The target is an antibiotic biosynthesis monooxygenase from Actinomycetes, or possibly one domain of it: MSAVRLTGRLVCKNEVESRLVAEHLPRHVALTRTEPGCLAFAVTPSSDPLVWDVDEQFADEPAFRMHQERVASSEWGRATAGIERRYSVLGLTDRRTVSRDDA

The starting binder is a 121-residue nanobody: EVQLLESGGGLVQPGGSLRLSCAASGFTFSSYNMYWVRQAPGKGPEWVSTISSGGGRTYYADSVKGRFTISRDNSKNTLYLQMNSLRAEDTAVYYCAKRNYVSVYSFELYRGQGTLVTVSS

Predicted starting complex, target first:
Amino acid sequence: MSAVRLTGRLVCKNEVESRLVAEHLPRHVALTRTEPGCLAFAVTPSSDPLVWDVDEQFADEPAFRMHQERVASSEWGRATAGIERRYSVLGLTDRRTVSRDDA
Amino acid sequence: EVQLLESGGGLVQPGGSLRLSCAASGFTFSSYNMYWVRQAPGKGPEWVSTISSGGGRTYYADSVKGRFTISRDNSKNTLYLQMNSLRAEDTAVYYCAKRNYVSVYSFELYRGQGTLVTVSS
Repeated sequence: MSAVRLTGRLVCKNEVESRLVAEHLPRHVALTRTEPGCLAFAVTPSSDPLVWDVDEQFADEPAFRMHQERVASSEWGRATAGIERRYSVLGLTDRRTVSRDDA
Repeated sequence: EVQLLESGGGLVQPGGSLRLSCAASGFTFSSYNMYWVRQAPGKGPEWVSTISSGGGRTYYADSVKGRFTISRDNSKNTLYLQMNSLRAEDTAVYYCAKRNYVSVYSFELYRGQGTLVTVSS
């Protein structure tokens, strides 16, 4: 079993979306801290004020999918659903692994 | 300065046992969940086990479940990994780790220098 790494960006279309990220991220991080399979997590501002850099590591594919499921039904997931995600995921098995991960 | 010092690695035959220890200093050990991760030669890191800060909850990778036991002694600032029924596939450098909270938006694993476990006949 291999670790799963997600890297990428949240690309906000305007300041409203970027403020939504900033507003909801602390609770999202706090909840992500409770996931024993999340080894590392970062959603941090980039040099572009509308872009957030994403870098996350999970213990294995089940841990990654558990995170995706929690995010999909979370306040973070709902508040940021409209924000464009440009990401790459390594360490997953085939096609069902193209993630719509909401960091 | 945070330090995590692993020990107890060595050469063991398949089916054998080893107990790894990790001495922690430079932080409030009892406030942190602790992790074991391992890295086999030429491979990426693999999570092995997690224990909650109080020791009440433990988690294991499927590959080690039933064979490995994580534990901690908060009075001694020490994390342990009891490894039983060892297999060749368990050969790796084993790292004790904790989360570092880099910012309000991020955390990452901080790991020690590791201890080598070789399972070979």

The site centres on a target strand running from Leu39 to Pro45, a neighbouring helix bearing Val29, Thr32 and Arg33, and the loop between them. The nanobody's third complementarity-determining region (CDR3) pairs with the strand through backbone hydrogen bonds, while binder Tyr35, Trp47 and Leu109 gather around target Leu39. Numbering is sequential along each chain and follows no antibody scheme. All structures and effects on binding are computed rather than measured. Each trial edits the baseline, the best binder up to that point.

## Trial 1: Leu109 to Lys

Leu109, in CDR3, rests against target Leu39. Applied to the baseline, Lys is predicted to disfavor binding. No reliable pose emerges, but a charged group is plausibly a poor partner for leucine.

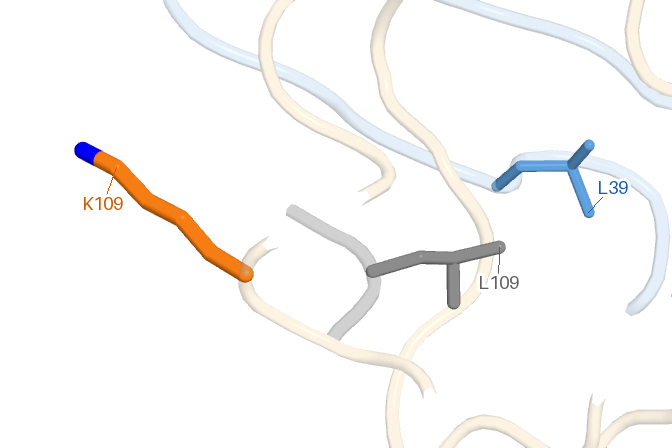
Leu109 to Lys, overlaid on the baseline pose, with the old side chain gray, the new one orange and target Leu39 blue. In every panel, a dashed line is a polar contact in that particular model; the text follows the consensus of the predictions, so the two can differ.

## Trial 2: Phe107 to Val

Phe107, in CDR3, lies between helix and strand, touching target Val29, Thr32, Arg33 and Cys38 through Phe41. Predicted binding with Val is worse than the baseline's. The variant cannot be placed with confidence; Val is probably too short to span this pocket.

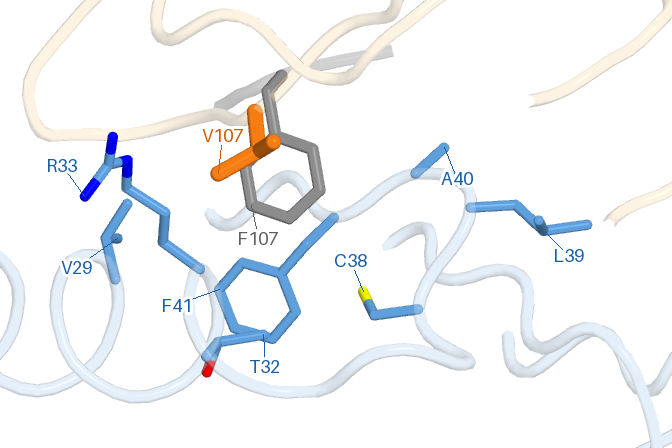
Phe107 to Val among target Val29, Thr32, Arg33 and Cys38 through Phe41.

## Trial 3: Glu108 to Val

Glu108, in CDR3, only grazes target Leu39 and Ala40. With Val, the binder is predicted to be tighter than the baseline, and the edit is carried forward. Val makes the same marginal contacts. Elsewhere, binder Tyr35 gains a hydrogen bond to the target Pro36 backbone and binder Glu46 meets target Met1, while Phe107 loses target Val29. Val may help by favoring an extended backbone or by removing a charge beside a nonpolar patch.

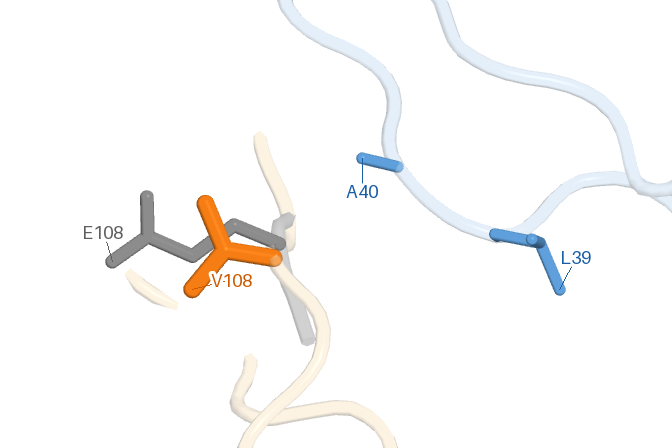
Glu108 to Val beside target Leu39 and Ala40.

## Trial 4: Tyr35 to Arg

Binder Tyr35, in CDR1, contacts target Leu39 and hydrogen-bonds to the Pro36 backbone. Introduced into the baseline, Arg greatly loosens predicted binding. Its contacts are uncertain. Arg can donate hydrogen bonds, but probably cannot replace an aromatic ring against leucine.

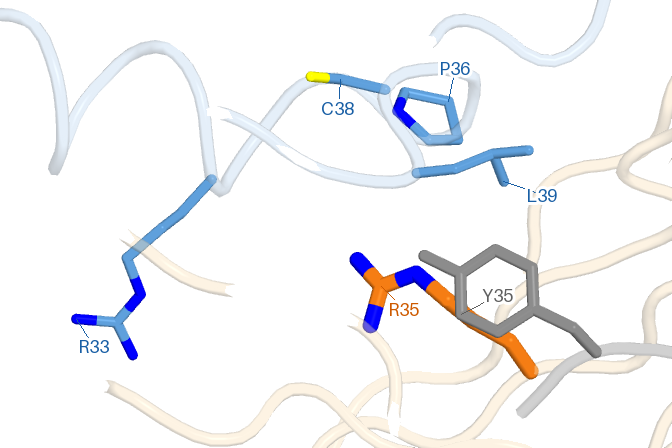
Tyr35 to Arg near target Arg33, Pro36, Cys38 and Leu39.

## Trial 5: Phe107 to Met

Phe107 now touches target Thr32, Arg33 and Cys38 through Phe41. The expectation is that Met weakens binding sharply. No dependable pose is obtained. Met is nonpolar but flexible, which suggests that the pocket needs shape as well as hydrophobicity.

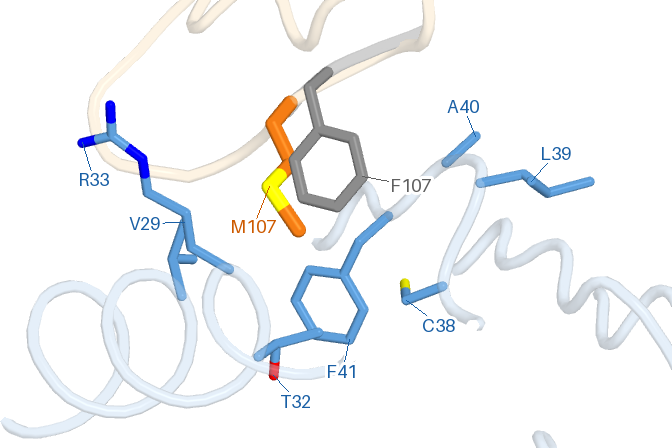
Phe107 to Met with target Val29, Arg33, Leu39 and Phe41.

## Trial 6: Phe107 to Leu

Besides filling that pocket, Phe107 forms a backbone hydrogen bond with target Phe41. Placed in the baseline, Leu is computed to disfavor binding. It keeps that bond and touches target Val29, Arg33 and Phe41, but gives up Thr32 and Cys38 through Ala40. Binder Asn33 gains contacts with target Thr34 and Pro36, and binder Tyr35 bonds to the target Cys38 backbone. These gains apparently do not offset a partly filled pocket.

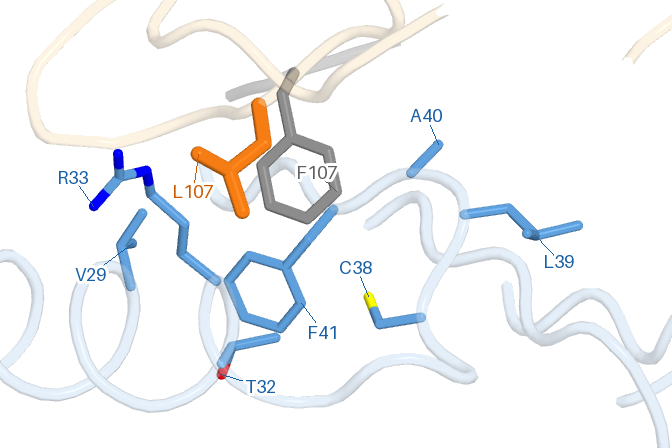
Phe107 to Leu among target Val29, Thr32, Arg33 and Cys38 through Phe41.

## Trial 7: Gly54 to Asp

Gly54, in CDR2, has no persistent contact with the target. Predicted binding with Asp about equals that of the baseline, which is retained. Asp also stays clear of the target, probably too far away for its charge to matter.

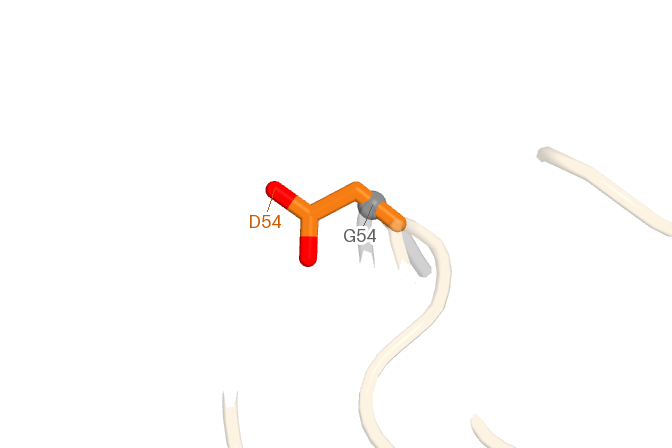
Gly54 to Asp, with no target residue near enough to draw.

## Trial 8: Phe107 to Asn

The Phe107 ring bridges target Thr32 and Arg33 and the strand opposite. With Asn, the binder is modelled as far looser than the baseline. The pose is unresolved; a small amide would presumably fill less space and be costly to remove from water.

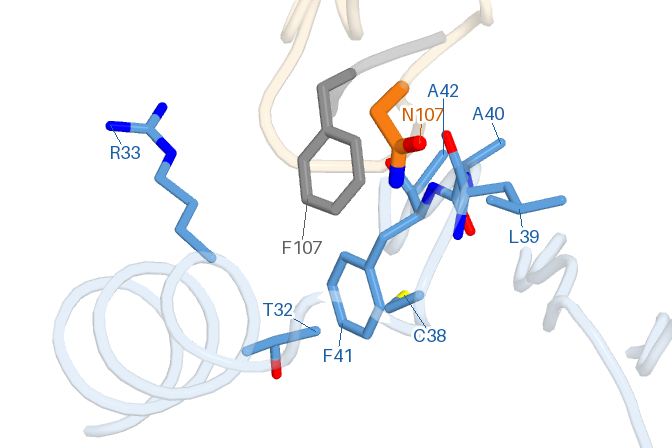
Phe107 to Asn, overlaid on the baseline pose, with target Thr32, Arg33 and Cys38 through Ala42.

## Trial 9: Asn100 to Gly

Asn100, in CDR3, makes no lasting target contact, although both its neighbours touch target Arg33. Built into the baseline, Gly greatly tightens predicted binding and is carried forward with Val108. Gly itself only brushes Arg33. However, binder Arg99 adds a hydrogen bond from its backbone to target Arg33 and a contact with Leu39, and binder Tyr101 reaches target Val29, while binder Glu46 leaves target Met1. Glycine's backbone freedom may let the loop seat both neighbours better.

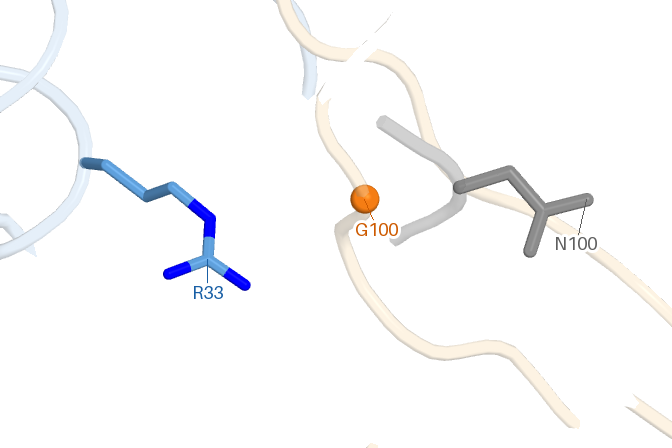
Asn100 to Gly beside target Arg33.

## Trial 10: Tyr105 to Trp

Tyr105, in CDR3, lies against target Leu25, Pro26, Pro45 and Trp52 and pairs with the Val43 backbone. Trp is expected to weaken binding severely. Its placement is uncertain, but the larger ring system may not fit without disturbing the strand pairing.

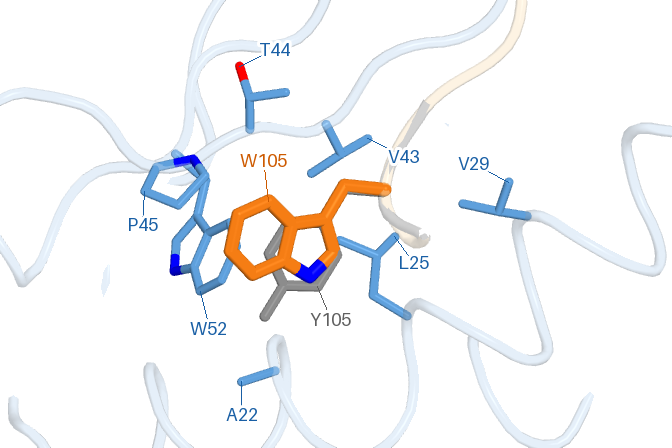
Tyr105 to Trp with target Leu25, Val43, Pro45 and Trp52.

## Trial 11: Arg99 to Asp

Arg99, in CDR3, hydrogen-bonds to the target backbone at Arg33, Glu35 and Cys38 and leans on Arg33 and Leu39. Applied to the baseline, Asp strongly disfavors predicted binding. No trustworthy pose results. Short and negatively charged, Asp cannot donate side-chain hydrogen bonds to backbone carbonyls, which likely explains the loss.

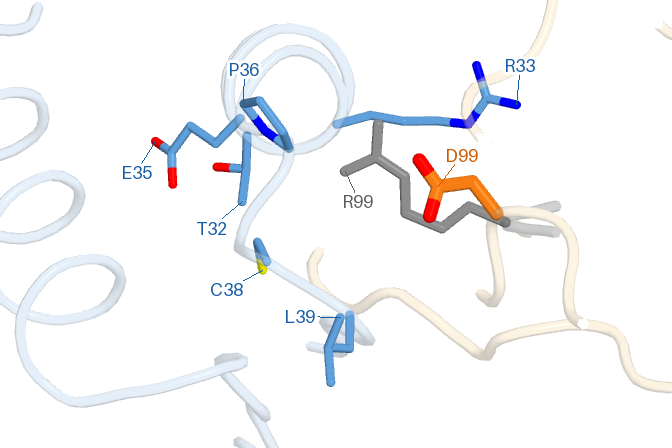
Arg99 to Asp, overlaid on the baseline pose, with target Arg33, Glu35, Cys38 and Leu39.

## Trial 12: Phe107 to Val

In the baseline carrying Gly100 and Val108, Phe107 again touches target Val29 along with the rest of its pocket. Computed binding with Val is far worse than the baseline's. The pose is again unsettled, and the two retained edits evidently do not compensate for the missing ring.

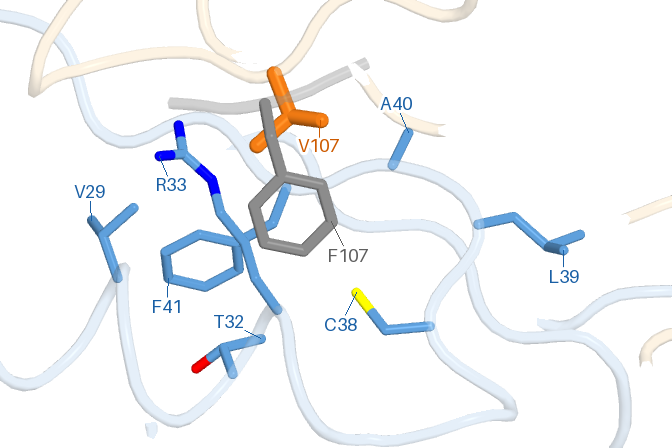
Phe107 to Val with target Val29, Arg33, Leu39 and Phe41.

## Trial 13: Leu109 to Ser

Leu109 still has Leu39 as its only target partner. With Ser, the binder is predicted to be much looser than the baseline. Contacts cannot be assigned reliably, but a small polar side chain would probably leave Leu39 partly uncovered.

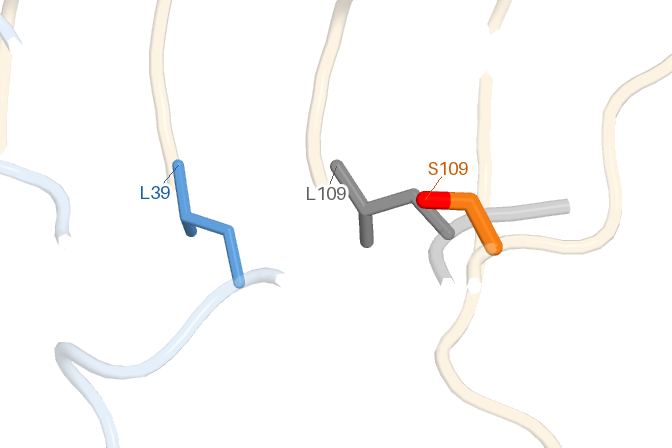
Leu109 to Ser beside target Leu39.

## Trial 14: Leu109 to Phe

Leu109 shares target Leu39 with several binder residues, including framework Trp47. Substituted into the baseline, Phe greatly loosens modelled binding. Phe still touches Leu39, but Trp47 no longer does, and binder Tyr105 loses target Pro26. The bulkier ring may crowd a cluster that leucine fits closely.

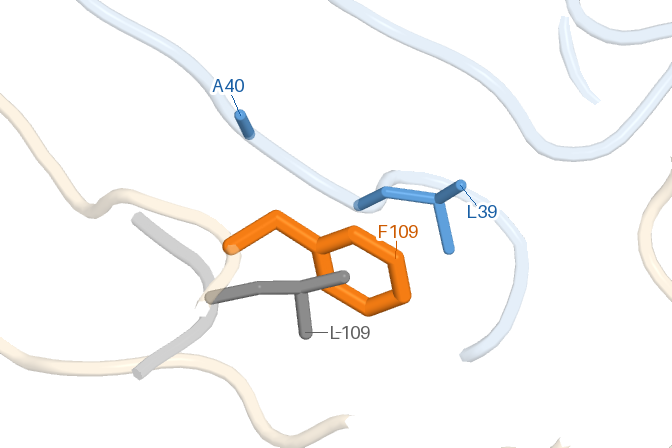
Leu109 to Phe beside target Leu39 and Ala40.

## Trial 15: Phe107 to Asn

Phe107 spans the pocket from target Val29 to Phe41, and Asn now replaces it with Gly100 present. The prediction is that this weakens binding greatly. As in trial 8, no firm pose is found, consistent with a pocket unsuited to a small polar group.

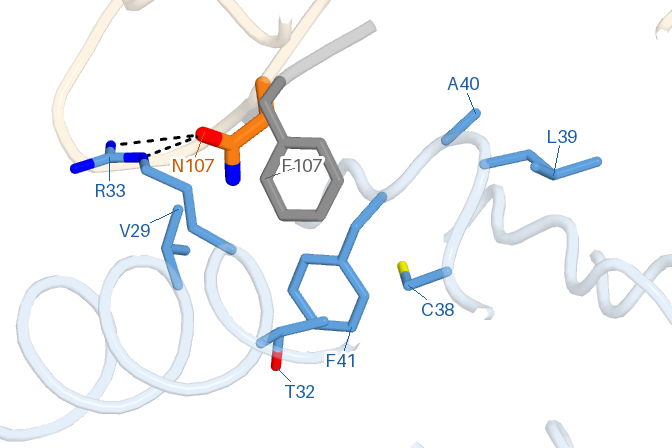
Phe107 to Asn among target Val29, Thr32, Arg33 and Cys38 through Phe41.

## Trial 16: Phe107 to Gln

Phe107 provides both pocket packing and the backbone bond to target Phe41. In the baseline, Gln is predicted to disfavor binding strongly. The pose shifts, the bond disappears, and Gln merely skims target Arg33, Leu39 and Ala40. Binder Tyr35 loses target Pro36 and Leu39, and the Arg99 backbone releases target Arg33. Binder Asn33 and Thr50 meet target Pro36 instead, with Asn33 also bonding to the Thr34 backbone. The ring thus seems to hold the wider interface in position.

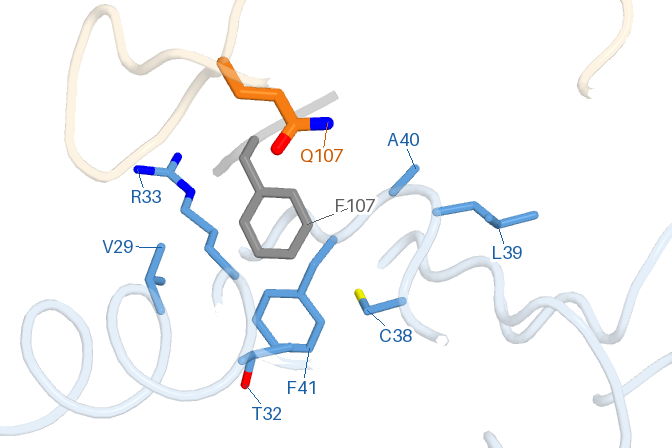
Phe107 to Gln with target Arg33, Leu39, Ala40 and Phe41.

## Trial 17: Leu109 to Tyr

Leu109 makes an aliphatic contact with target Leu39. Predicted binding with Tyr is far poorer than the baseline's, and the geometry is uncertain. Taken with Lys, Ser and Phe, this suggests that the position needs both nonpolar character and moderate size.

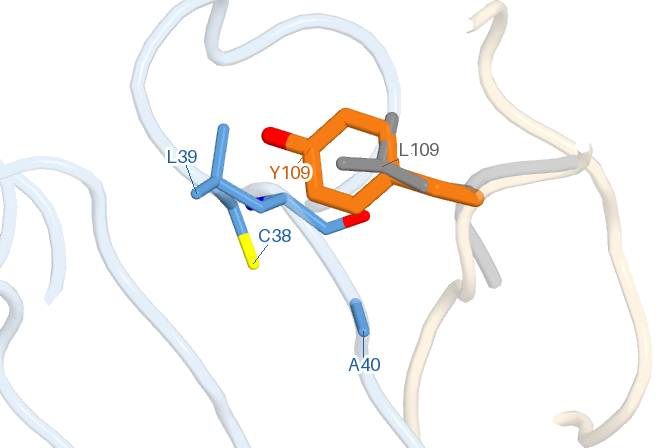
Leu109 to Tyr, overlaid on the baseline pose, with target Cys38, Leu39 and Ala40.

## Trial 18: Tyr101 to His

Tyr101, in CDR3, covers Val29 and Arg33 on the target helix. With His, the binder is computed to be far looser than the baseline. No clear pose emerges; the smaller, more polar ring may cover this surface less well.

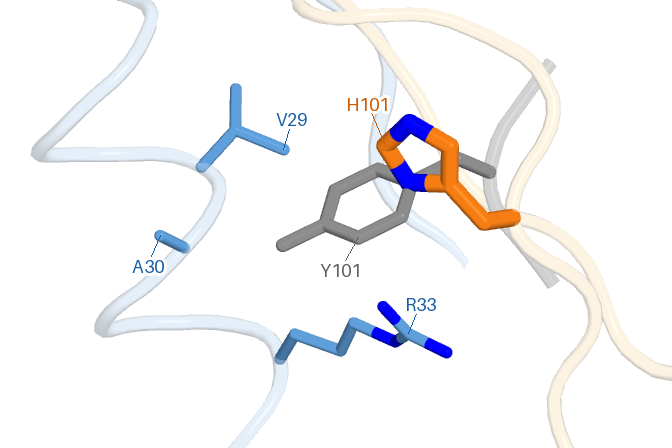
Tyr101 to His near target Val29, Ala30 and Arg33.

## Trial 19: Ser106 to Ala

Ser106 sits between the strand-pairing residues of CDR3 and touches target Ala42. Introduced into the baseline, Ala tightens predicted binding and is kept. It retains the Ala42 contact, while the bond from the Arg99 backbone to target Arg33 is lost, so the contacts do not explain the gain. A methyl group may simply suit Ala42 better than a hydroxyl does.

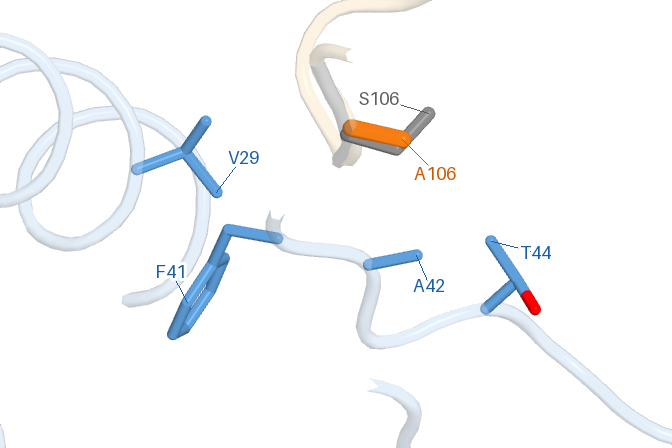
Ser106 to Ala with target Val29, Phe41, Ala42 and Thr44.

## The best design and the target's preferences

The best design combines Glu108 to Val, Asn100 to Gly and Ser106 to Ala, and is predicted to bind far better than the start: EVQLLESGGGLVQPGGSLRLSCAASGFTFSSYNMYWVRQAPGKGPEWVSTISSGGGRTYYADSVKGRFTISRDNSKNTLYLQMNSLRAEDTAVYYCAKRGYVSVYAFVLYRGQGTLVTVSS

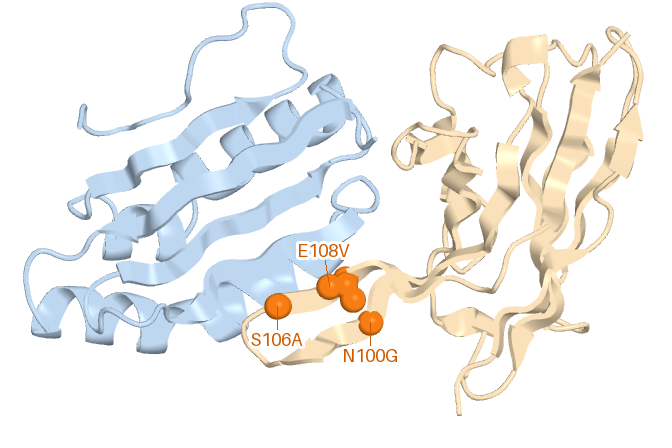
The final complex, with the target pale blue, the binder pale orange and the side chains that differ from the start as orange spheres.

The predictions favor a CDR3 that pairs with the target backbone at Phe41 and Val43 and presents closely fitted side chains. Binder Phe107 fills the pocket between helix and strand, Tyr105 lies against target Leu25, Pro26, Pro45 and Trp52, and Tyr101 covers target Val29 and Arg33. Binder Arg99 supplies a long hydrogen-bond donor to the target backbone, while Tyr35, Trp47 and a medium-sized aliphatic Leu109 enclose target Leu39.

They argue against smaller or polar residues at binder position 107, and charged, small polar or aromatic ones at 109. Arg at 35, Asp at 99, and even the aromatic swaps to His at 101 and Trp at 105 also fare poorly. The predicted gains lie beside these anchors, at positions with little target contact of their own: a flexible Gly at 100 and small nonpolar side chains at 106 and 108.